# Mutating a minibinder against a Gemmatimonadales repeat protein

The target is a tetratrico peptide repeat group 5 domain-containing protein from Gemmatimonadales.

Target sequence: MEAELRGNTDDHRLHGSLGIAYAGLGRKDDAVREAKLGVELMPVERNAFDGIYRVEDLARVYAMVGEHEAAIDQLDYLLSIPGQISVPLLRIDPTWDALSENPRFQALLAKYDQPSE

Starting binder, 63 residues: SKEKEEIMEAILFGLLLAIWQIIRALKEYNKKNGNKEILKRIFRLIRIAKEFADAYREVKEMN

A model of the two together, with the target as the first chain:
Amino acid sequence: MEAELRGNTDDHRLHGSLGIAYAGLGRKDDAVREAKLGVELMPVERNAFDGIYRVEDLARVYAMVGEHEAAIDQLDYLLSIPGQISVPLLRIDPTWDALSENPRFQALLAKYDQPSE
Amino acid sequence: SKEKEEIMEAILFGLLLAIWQIIRALKEYNKKNGNKEILKRIFRLIRIAKEFADAYREVKEMN
């Protein structure tokens, strides 16, 4: 199973979904490994449209498994580049409620909740 | 195998949860008189649900 999944290296979407699925199962190491593989298979440098979603998958996995600083690192990156992630979306998505008491997360929201161009 | 079945079950649960979140977001959208940020979240949830459905089919078809 894993060897067949890894041999399917062009299917970055599958690995992002597996990361989230493993996180839901409480399989933290498997979740992080798969979500990172999704990012590696479709780096934002290659294709920003698809790559952004793999980085978001990784951020979700980090938040789900309790790696809050790592989740915030990914969100900071996503907010710094053109994409469809935004502070209003972070405020209404319950995924990020686990980060709500983290001062670094609140600072991140304030940093990007500014009008620009 | 047992691992394949566990993975497929997890993906299916993820899909059903995403659908449930879409339903909840639709109810909130109606209650909030068409809030456009809630609408954006709904479209993103639809994408997430589609990716889970695609993942389920891919894993199901693996030998």

The target's site is mostly helical. It includes a largely nonpolar stretch from Leu14 to Leu25, a charged surface around Arg13, Asp50, Arg54, Glu56 and Asp57, and a mixed patch from Gln84 to Pro94. The binder meets it with two helices.

All structures and binding changes here are computed, and none is confirmed by measurement. Each variant is made from, and compared with, the best design so far, called the baseline.

## F52P

Introducing F52P is predicted to lower binding sharply. Phe52, on binder helix 2, rests against target Ser17 and Ile20, whereas the proline variant has no reliable bound position. Proline lacks the backbone NH that a helix needs, so it probably distorts this segment.

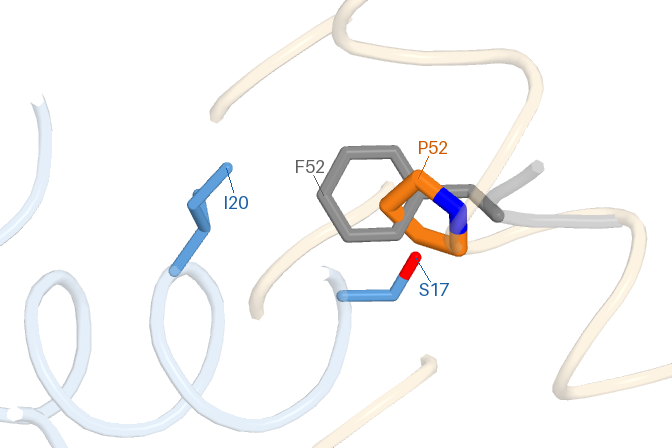
F52P beside target Ser17 and Ile20, with the old side chain gray, the new one orange and target residues blue. Only one of the repeated predictions is pictured each time, with dashes for its possible hydrogen bonds; the text follows the consensus of the predictions, so the two can differ.

## A10K

The binder is altered by A10K, and its predicted grip loosens greatly. Ala10, on binder helix 1, nestles against target Ala21 and Leu25. With lysine, the binder docks differently and the new side chain only grazes target Ile20. A long, charged residue seems ill suited to this close, nonpolar contact.

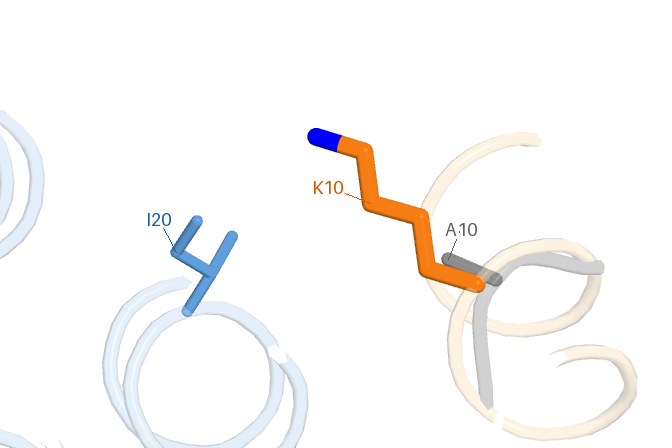
A10K near target Ile20, with the old binder laid onto the new pose.

## F52Y

For F52Y, the predicted outcome is a large loss of affinity. The phenylalanine's contact with target Ser17 and Ile20 gives way to an uncertain complex. Tyrosine adds only a hydroxyl, which suggests little room here for extra length or polarity.

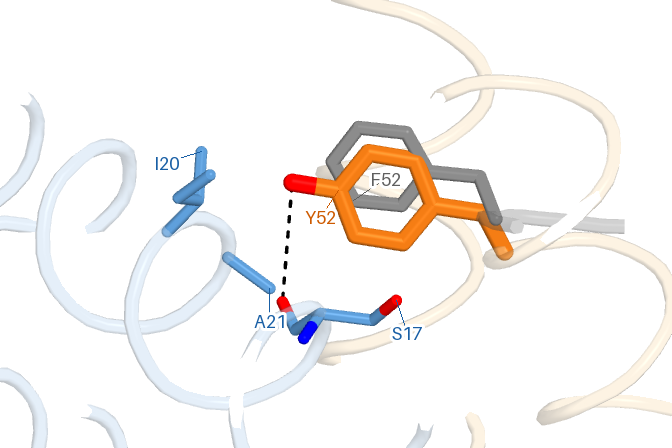
F52Y with target Ser17, Ile20 and Ala21.

## F52L

Introducing F52L is predicted to raise binding. Binder Leu52 keeps the contact with target Ser17 but gives up Ile20. Elsewhere, binder Ile48 gains packing against target Arg60, and binder Glu51 gains a backbone hydrogen bond with target Ser17, although binder Glu6 loses its salt bridge to target Arg27. A smaller nonpolar residue that favors helices may let helix 2 settle better. F52L is carried forward into the baseline.

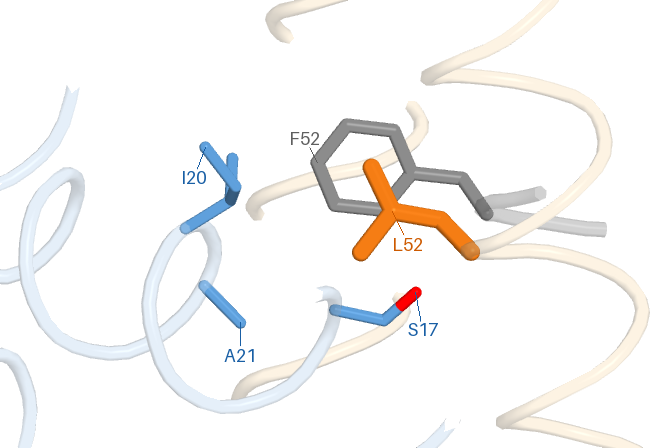
F52L with target Ser17, Ile20 and Ala21.

## R44F

Altering the binder by R44F greatly loosens its modelled grip. Arg44, on binder helix 2, forms a salt bridge with target Glu56 and lies against Gln84 and Ile85. The variant cannot be placed with confidence. Phenylalanine offers bulk but cannot pair with an acid, a likely reason for the loss.

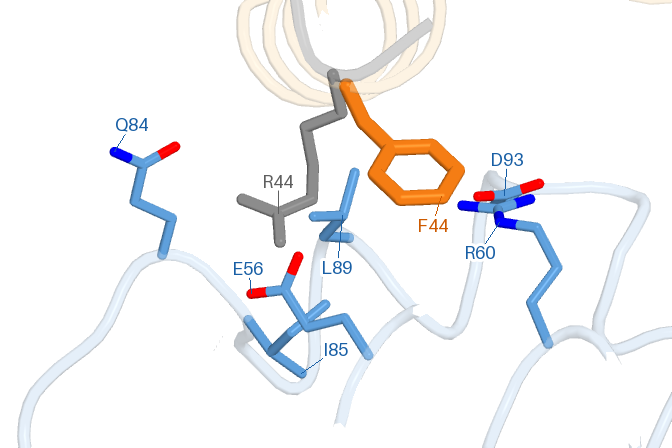
R44F laid onto the earlier design's pose, with target Glu56, Arg60, Gln84, Ile85, Leu89 and Asp93.

## D54E

For D54E, the prediction is essentially unchanged affinity. Asp54, on binder helix 2, makes a salt bridge with target Arg13, while the longer glutamate finds no lasting partner. That bridge appears dispensable, and the baseline stays as it is.

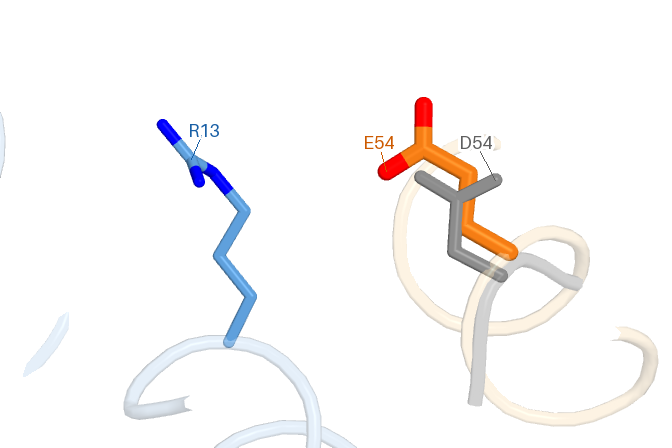
D54E with target Arg13.

## I11S

Introducing I11S is expected to weaken binding severely. Ile11, on binder helix 1, sits against target Leu18, and with serine no dependable docking emerges. A small, polar side chain probably leaves this hydrophobic surface poorly covered.

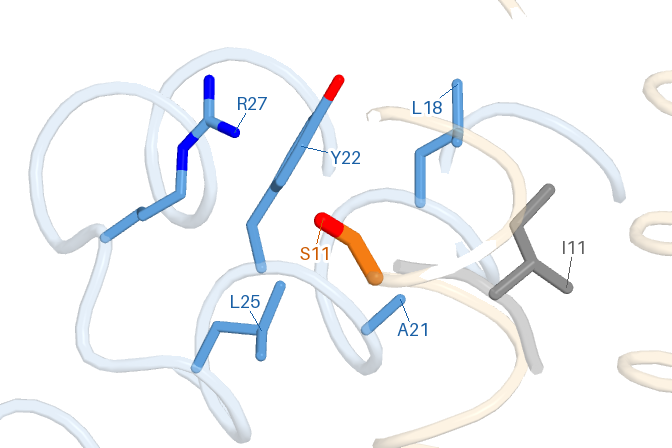
I11S laid onto the earlier design's pose, with target Leu18, Ala21, Tyr22, Leu25 and Arg27.

## F13Q

The binder takes on F13Q, and its computed hold becomes much weaker. In the baseline, Phe13 on binder helix 1 covers target Gly24 and Leu25. The glutamine variant's placement is uncertain. Glycine leaves a surface that a flat ring can approach closely, and a flexible amide is plausibly a poor substitute.

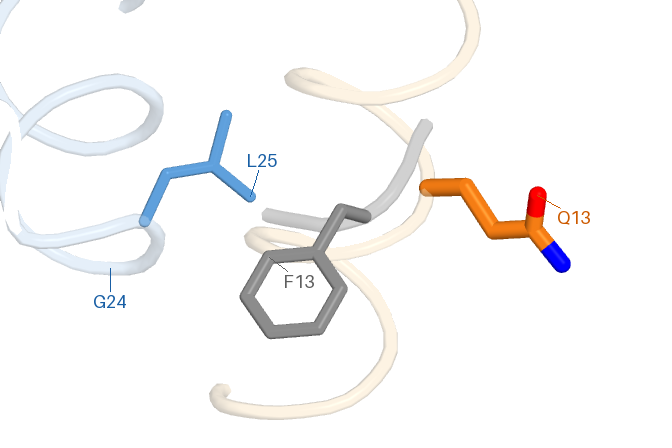
F13Q laid onto the earlier design's pose, with target Gly24 and Leu25.

## E51R

For E51R, the predicted result is a steep fall in affinity. Glu51, on binder helix 2, forms salt bridges with target Arg13 and Arg54, despite lying near Asp57. Arginine instead pairs with target Asp57 and hydrogen bonds to Ser17, but brings positive charge beside Arg54. The binder shifts, and its Phe13 and Glu37 leave target Gly24 and Pro88, respectively. New contacts elsewhere do not compensate, suggesting that complementing the target's arginines matters more.

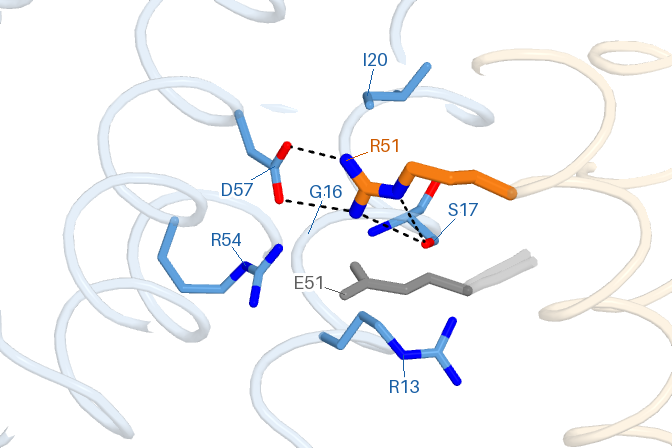
E51R with target Arg13, Gly16, Ser17, Ile20, Arg54 and Asp57.

## I11L

Introducing I11L is predicted to strengthen binding. Binder Ile11 touches target Leu18, while leucine reaches Ser17 as well. Leucine is similarly hydrophobic but branches farther from the backbone, which may suit both this surface and the binder's helix. I11L joins F52L in the baseline.

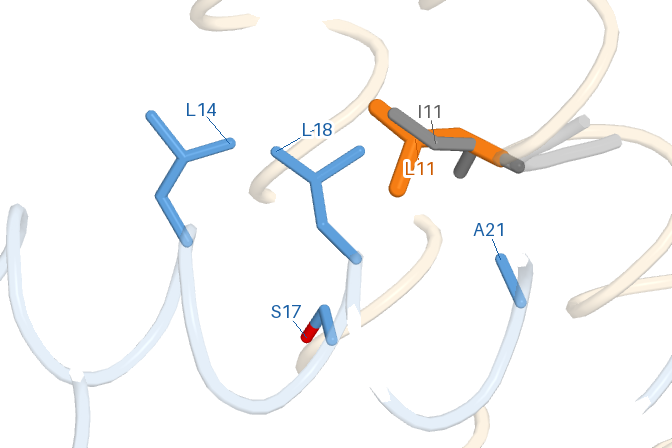
I11L with target Leu14, Ser17, Leu18 and Ala21.

## A10G

Changing the binder by A10G loosens its predicted grip. In this baseline, binder Ala10 leans on target Tyr22, whereas glycine only brushes Ala21 and Leu25. The start of helix 1 gains contacts, but binder Leu11 loses target Leu18, and binder Phe13 loses target Gly24 and Leu25. Removing the methyl group probably costs both packing and helix stability.

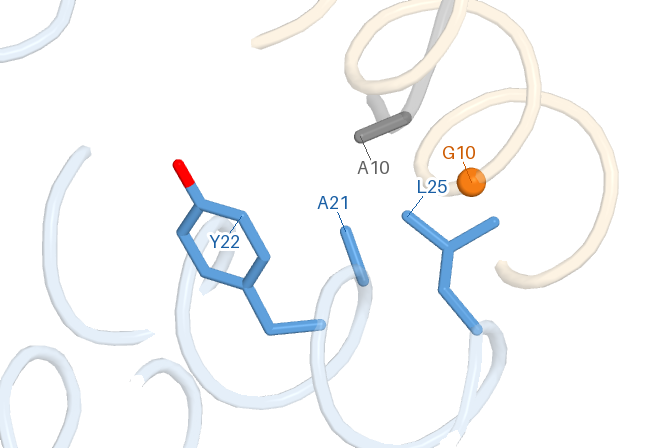
A10G with target Ala21, Tyr22 and Leu25.

## I48L

For I48L, the computed outcome is lower affinity. Ile48, on binder helix 2, presses against target Arg60, while leucine merely skims Ile20 and Arg60. Contacts along helix 1 also rearrange, with binder Leu11 leaving target Leu18. Isoleucine's shape seems to fit better here, so the swap that helps at binder position 11 is no general rule.

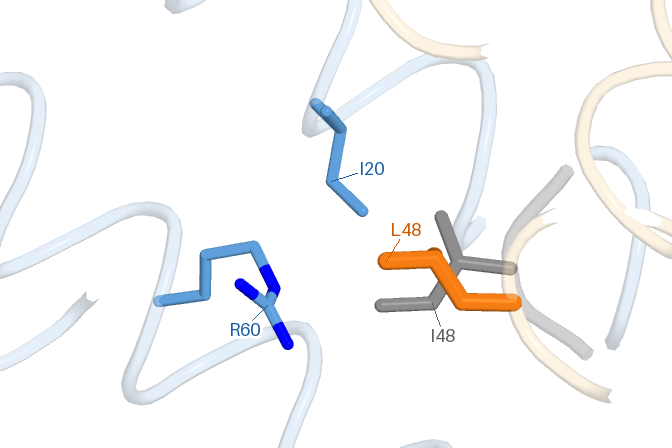
I48L with target Ile20 and Arg60.

## R41E

Introducing R41E is predicted to reduce binding greatly. Arg41, on binder helix 2, lies across target Ile92, Asp93 and Pro94, forming a salt bridge with Asp93. Glutamate touches only that aspartate, placing like charges together. Repulsion and lost packing probably both contribute.

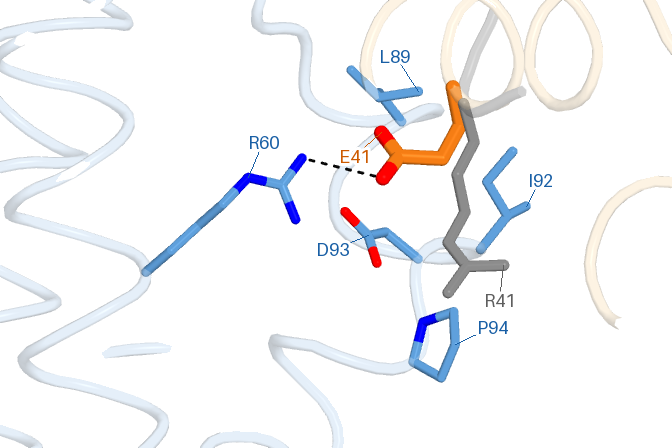
R41E with target Arg60, Leu89, Ile92, Asp93 and Pro94.

## E58D

The binder is altered by E58D, and its modelled grip stays about the same. Either acid, late in binder helix 2, sits near target Asp11, so shortening the side chain leaves the like charges close. Binder Ile48 gains target Ile20, while binder Arg44 loses target Ile85. The mutation is not kept.

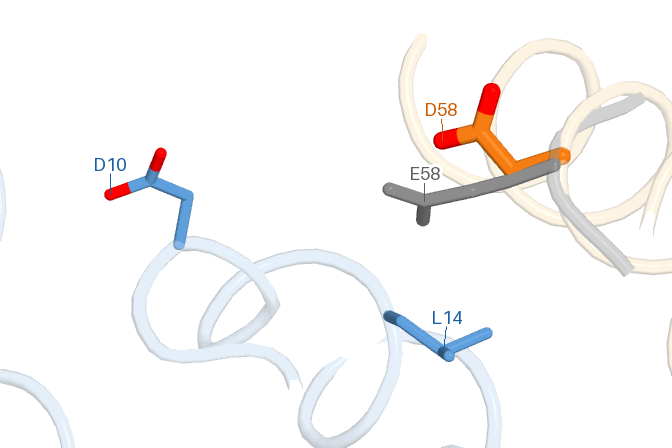
E58D with target Asp10 and Leu14.

## I38V

For I38V, predicted affinity is about level with the baseline. At this position on binder helix 2, both residues scarcely reach target Ile92. Binder Arg47 gains salt bridges to target Glu56 and Asp57, and binder Ile48 meets target Ile20. The contacts do not explain why these gains bring no benefit. The baseline retains Ile38.

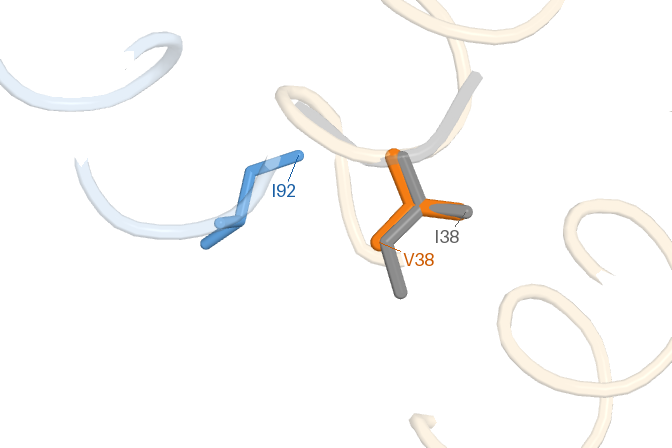
I38V with target Ile92.

## E37D

Introducing E37D is expected to leave binding much as it is. Glu37, on binder helix 2, contacts target Pro88 and Ile92. Aspartate keeps only Pro88, while binder Ile48 picks up target Ile20. Glutamate's extra reach seems unnecessary, but the baseline is unchanged.

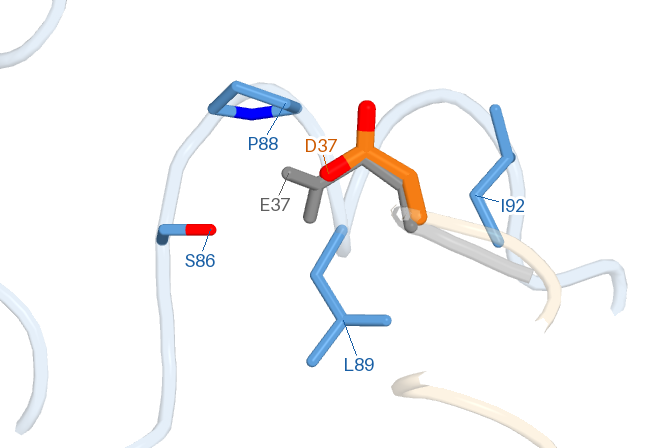
E37D with target Ser86, Pro88, Leu89 and Ile92.

## K36F

With K36F, the binder's predicted hold is essentially preserved. Neither lysine nor phenylalanine at this helix 2 position makes a persistent target contact, which probably explains why so large a chemical change is tolerated. It is not carried forward.

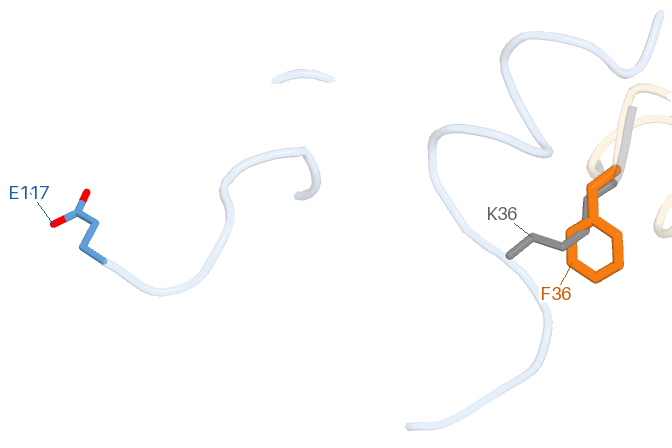
K36F with target Glu117.

## The final design

The best design combines F52L and I11L, each a predicted improvement when introduced. Its predicted binding is far better than the starting binder's.

Final sequence: SKEKEEIMEALLFGLLLAIWQIIRALKEYNKKNGNKEILKRIFRLIRIAKELADAYREVKEMN

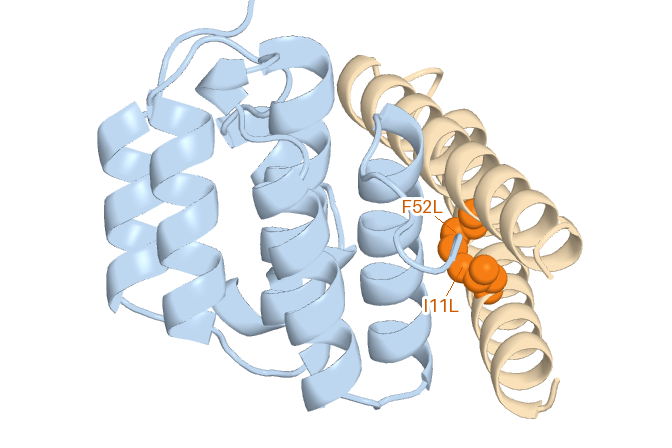
The whole final complex, with the target pale blue, the binder pale orange and the F52L and I11L side chains as orange spheres.

## What this target wants from a binder

Along the target's nonpolar stretch, the predictions favor closely fitted hydrophobic side chains. On binder helix 1, these are a small Ala10 against target Tyr22, Leu11 against target Ser17 and Leu18, and an aromatic Phe13 over target Gly24 and Leu25. On binder helix 2, they favor Leu52 against target Ser17, with Ile48 nearby against target Arg60.

Elsewhere, the predictions favor complementary charges: binder Arg41 for target Asp93, binder Arg44 for target Glu56, and binder Glu51 for target Arg13 and Arg54. Binder positions 36, 37, 38, 54 and 58 tolerate the mutations tried, without a clear gain.

In the binder, the predictions argue against lysine or glycine at 10, polar replacements at 11 or 13, leucine at 48, and proline or tyrosine at 52. They also argue against reversing the charge at 41 or 51, or trading Arg44 for a hydrophobic ring.